Client: The target is KdsC, a 3-deoxy-D-manno-octulosonate 8-phosphate phosphatase from Pseudomonadota: MITEKLKKIKLVITDIDGVLTDGLLHYDANGEAIKSFHVRDGLGIRMLIESGIQVAVLSGRDSSILRKRIADLKISHFILGKLEKESACFQLMQQNNVAAEETAYIGDDSVDLPAFAVCGLSFTVADAPQYVKTCADYVLQLGGGKGAFREMSDMILEAQGKSEVYATAKGFLKTVEKMTQ

The starting nanobody is: EVQLLESGGGEVQPGGSLRLSCAASGFPFSLQKMSWYRQAPGKQREWVSYIKYSGITEYAESVKGRFTISRDNAKNTLYLQMSSLRAEDTAVYYCAKVTLVRTGNGDDVPLAVWGQGTLVTVKP

Here is the predicted structure of the unmutated complex.
């Protein structure tokens, strides 16, 4: 059942805080100073993109930290500073010429519930509130900032018959060759 | 508290039609994927259909073209319109909200809320 949905995914839309991070905001007197990202999630994003699956960022926050991470990972599609996520998901789907049933969304909080409702497949992280978990299609084993995105990206790639990009030395070396070209 | 209450089951002739309803309460129904499942005598519970807010629906191959899932978000009610009923459709039908949870050993376990079920009997 979920495997058939995973096979259809052409676009992954991800929240940032509480998904790619653990949800802590590290402030000083000038505002947010640091975000901590998990290296496995970064490679998961790159593996999706190199495998022909688009990745987009959708965040209620906009910061130079976040923009730097997006640029480092070569993510081409993003909407930042937007709390209303239903229309943003439709915009990202339209930009990528994909249907809702071809779109996965991963989030962790109440702001993500409208996105869960309109995307074909919704994921949440292990440390999300219970009321978010009951609205998602799938609750991952790992928490935000602890590799949850990578857990999901591996599932998508495996369902699509693309696990060699991460599971074998030969397959991975081919993927790295693409990343450097 | 999440509650799901099915109704509309009964006896019907082969080829006949029934409309099942599920009254939902205790959660933001309009944001939730809702599903129908069924369990025939002596068999395991099987998925029938789901519907999301966006209008995305899916159907099990055995019912495609004969069953139509729909929802009325103003009434917090899920529907299943069944037509061209066959003897093999005889089952207790359950309304459900189901989320899959990945366990520590890599297995997926359903986290589900079920209604009490409504019996549909298609006469021989």
């Amino acid at each position: 059942m979920i495997t058939e949905k995973l096979k259809k995914i052409k676009l992954v839309i991800t929240d940032i805080d509480g998904v790619l991070t653990d949800g802590l905001l590290h402030y000083d007197a000038n505002g947010e100073a640091i975000k901590s990202f998990h290296v496995r999630d970064g490679l998961g994003i790159r593996m999706l993109i190199e495998s022909g699956i688009q990745v987009a960022v959708l965040s209620g926050r906009d910061s130079s930290i976040l923009r730097k991470r997006i640029a480092d990972l070569k993510i081409s599609h993003f909407i930042l500073g937007k709390l209303e996520k239903e229309s943003a998901c439709f915009q990202l789907m339209q930009q990528n010429n994909v249907a809702a049933e071809e779109t996965a969304y991963i989030g962790d909080d109440s702001v993500d519930l409208p996105a869960f409702a309109v995307c074909g497949l919704s994921f949440t992280v292990a440390d999300a509130p219970q009321y978010v978990k009951t609205c998602a299609d799938y609750v991952l084993q790992l928490g935000g900032g602890k590799g949850a995105f990578r857990e999901m990206s591996d599932m998508i790639l495996e369902a699509q018959g693309k696990s060699e990009v991460y599971a074998t030395a030969k397959g991975f070396l081919k993927t790295v060759e693409k990343m450097t070209q | 508290e999440v509650q799901l209450l099915e109704s509309g089951g009964g006896e019907v002739q082969p080829g006949g039609s029934l409309r099942l309803s599920c009254a939902a309460s205790g959660f933001p129904f309009s944001l939730q994927k809702m599903s129908w499942y069924r369990q025939a005598p002596g068999k395991q519970r099987e998925w029938v259909s789901y519907i999301k807010y966006s209008g995305i629906t899916e159907y099990a191959e055995s019912v495609k073209g004969r069953f139509t899932i729909s929802r009325d978000n103003a009434k917090n009610t899920l529907y299943l319109q069944m037509s061209s009923l066959r003897a093999e459709d005889t089952a207790v039908y359950y309304c459900a909200k189901v989320t899959l949870v990945r366990t520590g050993n890599g297995d997926d376990v359903p986290l589900a809320v079920w209604g009490q079920g409504t019996l549909v009997t298609v006469k021989p």

Consultant: None of these binders has been made or tested; their structures and binding effects are all predictions.

Client: In round one, does the binder swap Gly104→Tyr, numbering sequentially along each chain, reduce its hold on the target?

Consultant: Yes, the predicted hold is reduced. Gly104, in the CDR3 loop, only grazes target Gln141, and with tyrosine the binder has no reliable placement. The ring may be too bulky here. The start remains the running best.

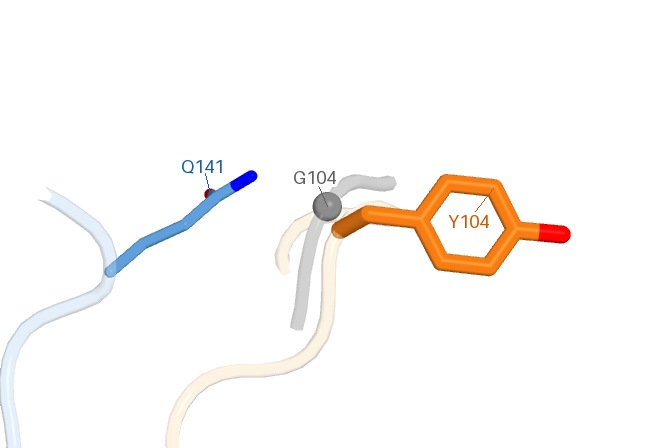
Gly104→Tyr, with the old residue in gray, the new in orange and target Gln141 in blue. Here and below, any dashes link polar atoms that lie close in one sampled model; some don't hold up in repeat predictions, and the text doesn't count them.

Client: Is the Gly104→Pro variant a stronger binder than the running best?

Consultant: No, it is predicted to be equivalent and is not kept. Proline brushes target Gln141 as glycine does, suggesting that glycine's flexibility is dispensable.

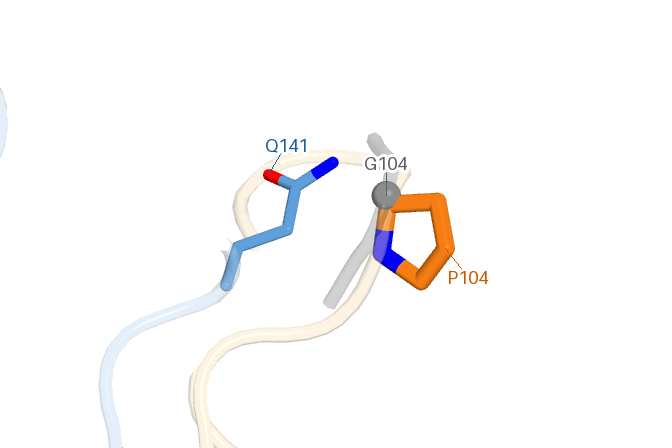
Gly104→Pro beside target Gln141.

Client: Does Gly104→Ser disrupt association with the target?

Consultant: No, modelled association is essentially unaffected. Serine also skims target Gln141. Binder Arg102 gains a salt bridge to target Glu151 without evident benefit, so glycine stays.

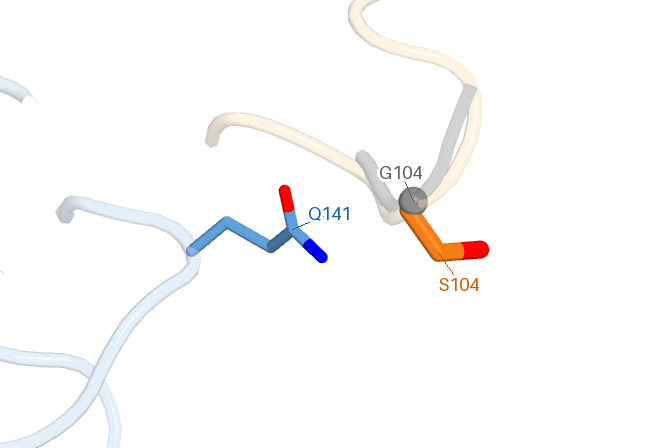
Gly104→Ser beside target Gln141.

Client: What is your best estimate: does Val101→Thr strengthen, weaken or preserve binding?

Consultant: It weakens it, by this prediction. Val101 in CDR3 rests against target Val139, while the threonine variant cannot be placed with confidence. Threonine has a similar shape but trades a methyl for a hydroxyl, which probably suits that nonpolar neighbor poorly. Valine stays.

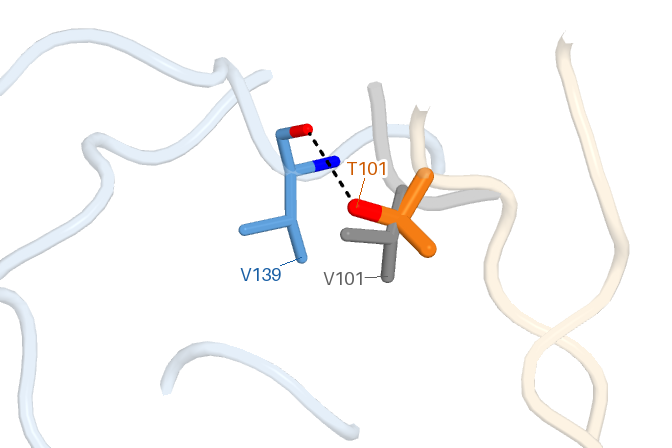
Val101→Thr with target Val139.

Client: Give a verdict on Leu31→Phe: tighter, looser or the same binding?

Consultant: Tighter, as computed. Leu31 in CDR1 lies against target Leu113; phenylalanine keeps that contact and reaches target Pro114 too. Its broad ring plausibly covers more of this hydrophobic patch. This becomes the running best.

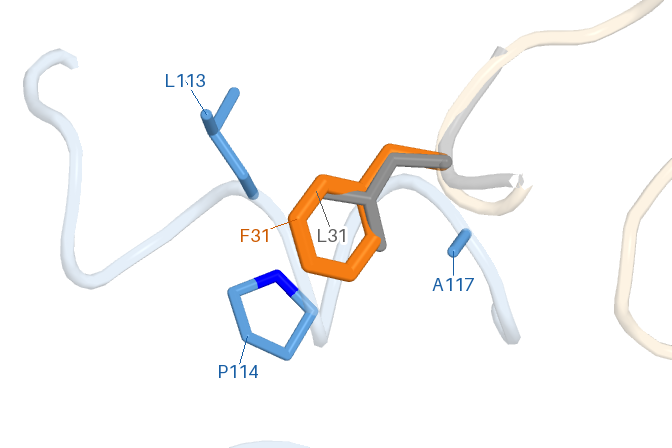
Leu31→Phe with target Leu113, Pro114 and Ala117.

Client: Do Ser54→Ile and Ile56→Trp together reduce the binder's hold?

Consultant: No, the expected hold is about the same. In CDR2, position 54 keeps target Val118 and adds Phe90, while position 56 keeps target Ala100 and Glu101 and adds Cys119 and Gly120. Binder Gln32 also gains a hydrogen bond to the backbone of target Thr134. The extra contacts bring no clear advantage, and neither swap is kept.

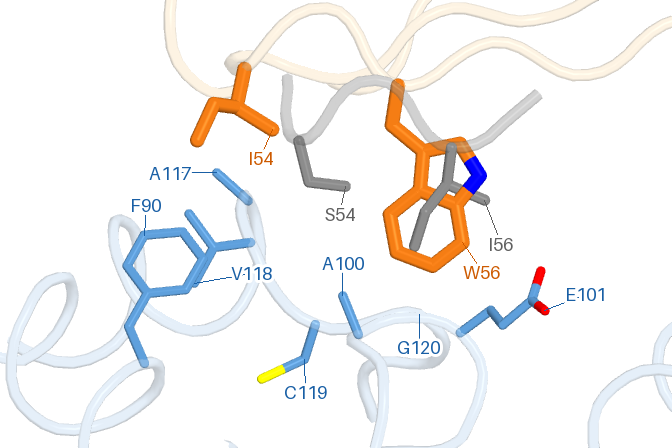
Ser54→Ile and Ile56→Trp with target residues including Phe90, Ala100, Glu101 and Val118.

Client: Is the Tyr50→Asn variant a stronger binder than the running best?

Consultant: No, equivalent in the prediction. Tyr50 in CDR2 leans on target Lys5 and hydrogen-bonds to it, whereas the shorter asparagine hardly reaches it. Either that contact matters little, or a new one between binder Ile56 and target Val118 compensates. Tyrosine stays.

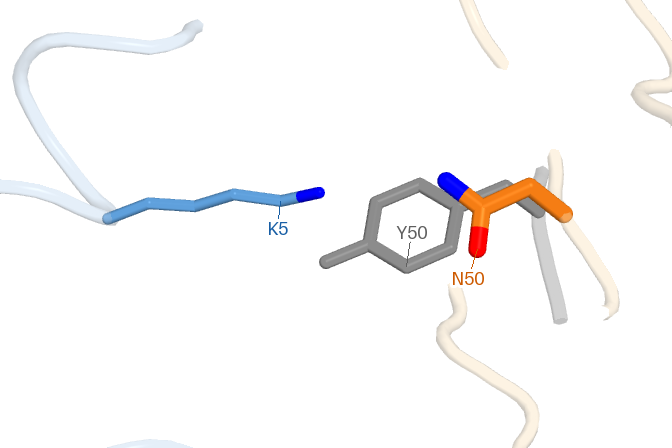
Tyr50→Asn with target Lys5.

Client: Does Lys52→Ile disrupt association?

Consultant: Yes, predicted association is severely disrupted. Lys52 in CDR2 forms a salt bridge with target Asp137 and hydrogen-bonds to the target backbone at Phe116, Cys119 and Gly120. Isoleucine's side chain can do neither, which likely explains why no convincing complex emerges. Lysine stays.

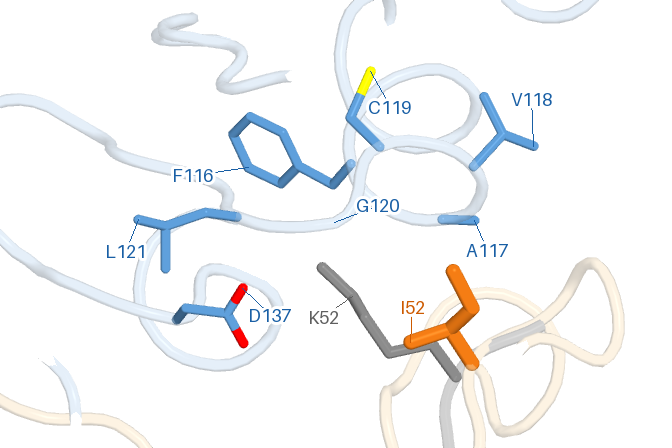
Lys52→Ile with target residues including Phe116, Cys119, Gly120 and Asp137.

Client: Would you estimate that Ile56→Asn with Asp108→Phe strengthens, weakens or preserves binding?

Consultant: The pair weakens predicted binding and is dropped. Position 56 loses target Ala100 and Glu101 and finds no steady partner. In CDR3, Phe108 gives up aspartate's hydrogen bond to target Tyr138 but nestles against that residue, Ile2 and Met155. Binder Arg102 leaves target Tyr138 for Met155, and binder Tyr50 stops packing against target Lys5. This round cannot assign the loss to either swap.

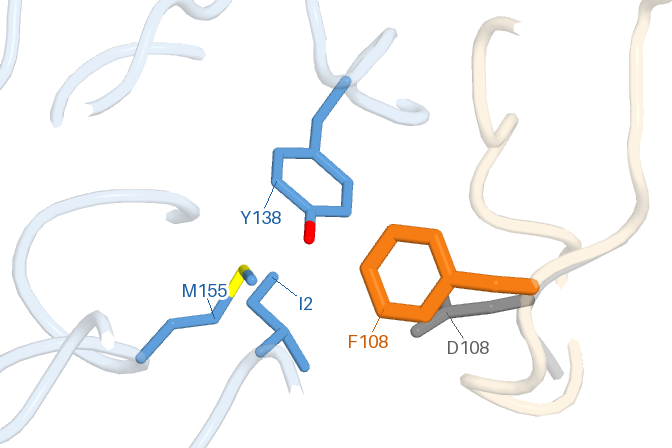
Asp108→Phe with target Ile2, Tyr138 and Met155.

Client: Your verdict on Ser54→Leu with Leu100→Met: tighter, looser or the same?

Consultant: Much looser, as modelled, with no dependable bound arrangement, so both are dropped. Ser54 normally touches target Val118. Leu100 in CDR3 sits against target Tyr138 and pairs its backbone with target Asp137 and Val139. Flexible methionine might support that pairing less well, but Leu54 could also be responsible.

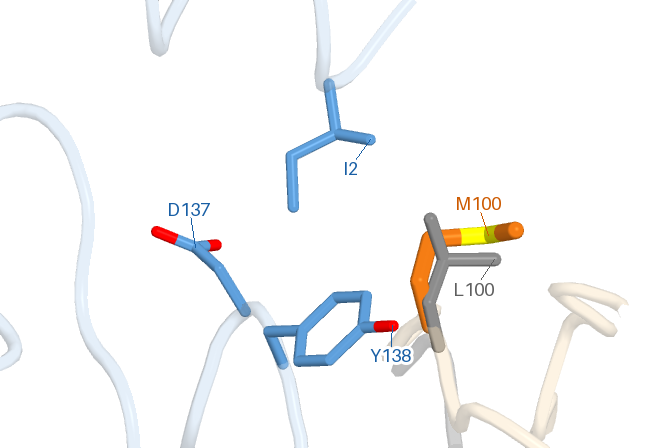
Leu100→Met with target Ile2, Asp137 and Tyr138.

Client: Do Lys52→His and Arg102→Thr reduce the hold?

Consultant: Yes, the computed hold is greatly reduced, and the binder's placement becomes uncertain. Histidine, shorter and mostly neutral, probably cannot reproduce lysine's bonds. Arg102 in CDR3 contacts target Tyr138 and Gln141, hydrogen-bonds to that tyrosine and pairs backbones with target Val139, so shortening it may cost something too. Neither swap is kept.

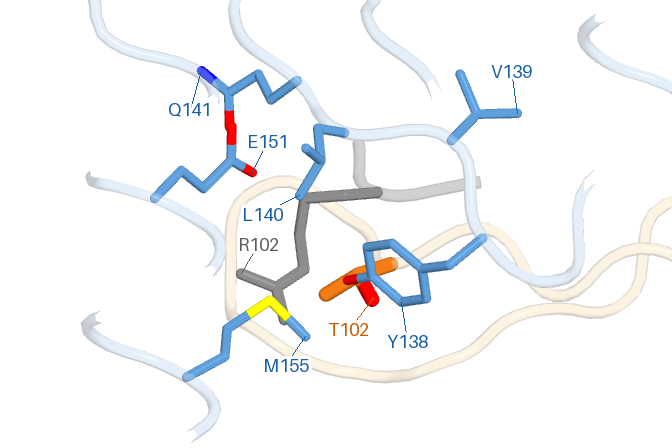
Arg102→Thr, overlaid on the earlier design's pose, with target residues including Tyr138, Val139 and Gln141.

Client: Is the Lys52→Ala variant stronger than the running best?

Consultant: No, it is predicted to be far weaker, with no trustworthy pose, and is dropped. Alanine cannot supply the salt bridge to target Asp137 or the bonds to the neighboring target backbone. Since small alanine and larger isoleucine both fare badly, losing the long, charged side chain is the likely cause.

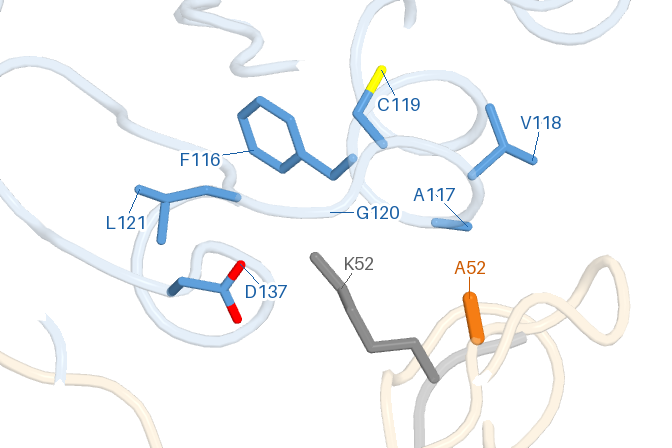
Lys52→Ala with target residues including Phe116, Cys119, Gly120 and Asp137.

Client: Do Leu100→Ile and Arg102→Ser disrupt association?

Consultant: Yes, modelled association is disrupted, leaving no clear binding geometry. Both original residues touch target Tyr138 and pair with the backbone of target Val139. Different branching at 100 or a shorter reach at 102 could unsettle this stretch, though their effects cannot be separated. The running best stands.

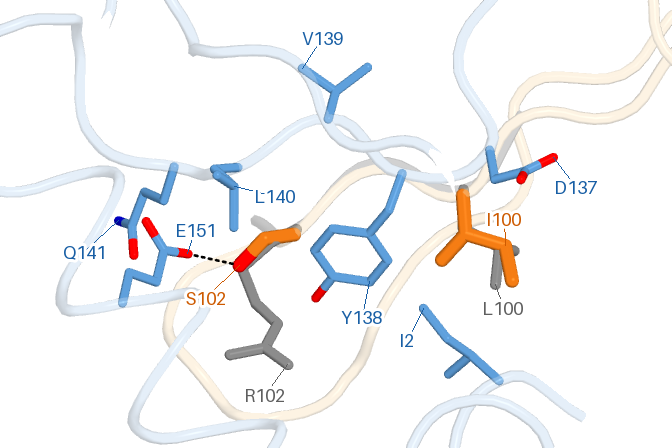
Leu100→Ile and Arg102→Ser with target residues including Asp137, Tyr138 and Val139.

Client: By your best estimate, does Gln32→Asn with Asp108→Trp strengthen, weaken or preserve binding?

Consultant: It strengthens it, by this prediction. Gln32 in CDR1 rests on target Cys135, while asparagine only skims it and Thr134. Trp108 trades aspartate's hydrogen bond to target Tyr138 for packing across target Ile2, Tyr138 and Met155. Binder Arg102 shifts from target Tyr138 and Gln141 to Met155, and binder Leu111 meets target Thr134.

A large ring plausibly suits that nonpolar patch, but Phe108 reaches the same residues in a losing pair, and neither swap here appears alone. Both enter the running best.

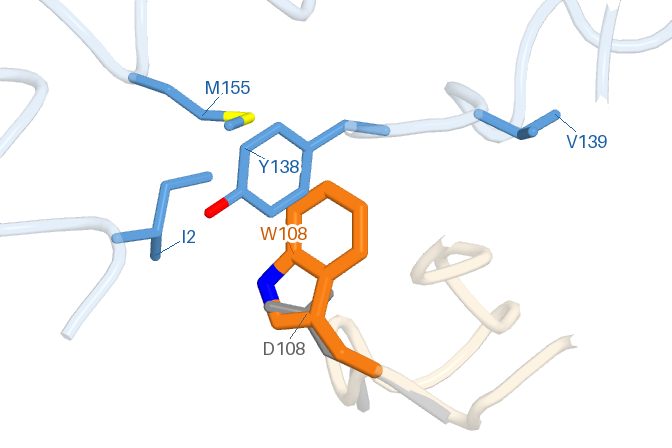
Asp108→Trp with target Ile2, Tyr138, Val139 and Met155.

Client: Give a verdict on Ser30→Arg: tighter, looser or the same?

Consultant: Much tighter, as predicted, so it is kept. Yet serine and arginine at this CDR1 position both merely graze target Ala117. Binder Phe31 renews its packing against target Pro114, but the contacts do not explain so large a gain.

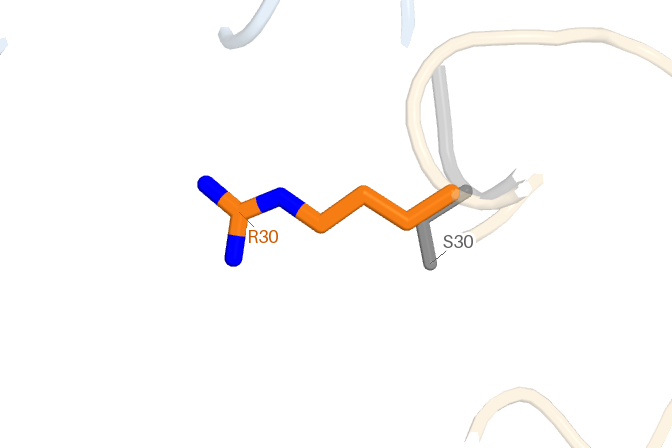
Ser30→Arg, with no target residue near enough to draw.

Client: Which design is best overall?

Consultant: The one carrying Ser30→Arg, Leu31→Phe, Gln32→Asn and Asp108→Trp. It has a confidently modelled interface and is predicted to bind far better than the start: EVQLLESGGGEVQPGGSLRLSCAASGFPFRFNKMSWYRQAPGKQREWVSYIKYSGITEYAESVKGRFTISRDNAKNTLYLQMSSLRAEDTAVYYCAKVTLVRTGNGDWVPLAVWGQGTLVTVKP

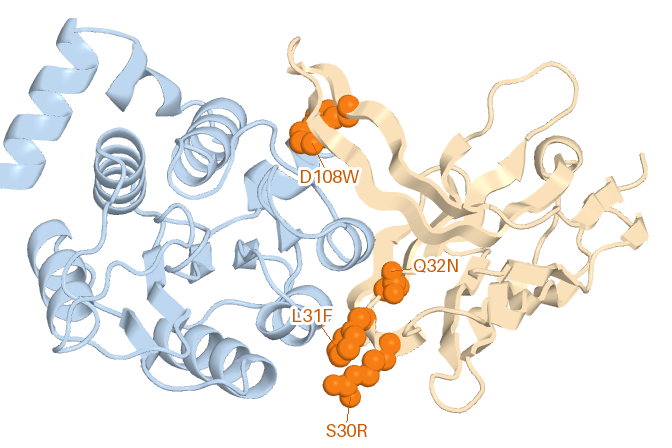
The final complex, with the target pale blue, the binder pale orange and the changed side chains as orange spheres.

Client: What does this target want from a binder?

Consultant: The predictions favor lysine at binder position 52, linking target Asp137 to the backbone around Phe116 and Cys119. They also favor a CDR3 that runs along target Asp137 to Val139, with binder Leu100 and Arg102 pairing backbone to backbone and nonpolar Val101 between them.

Around that core, they favor aromatic binder Phe31 over target Leu113 and Pro114, and binder Arg30 for reasons that remain unclear. Binder Trp108, against target Ile2, Tyr138 and Met155, is supported only in combination with binder Asn32.

On the binder, they argue against replacing Lys52, putting polar threonine at 101 or placing bulky tyrosine at 104. Paired swaps also suggest caution with changes at 100 and 102 and with asparagine at 56, while enlarging 54 and 56 together offers no expected gain.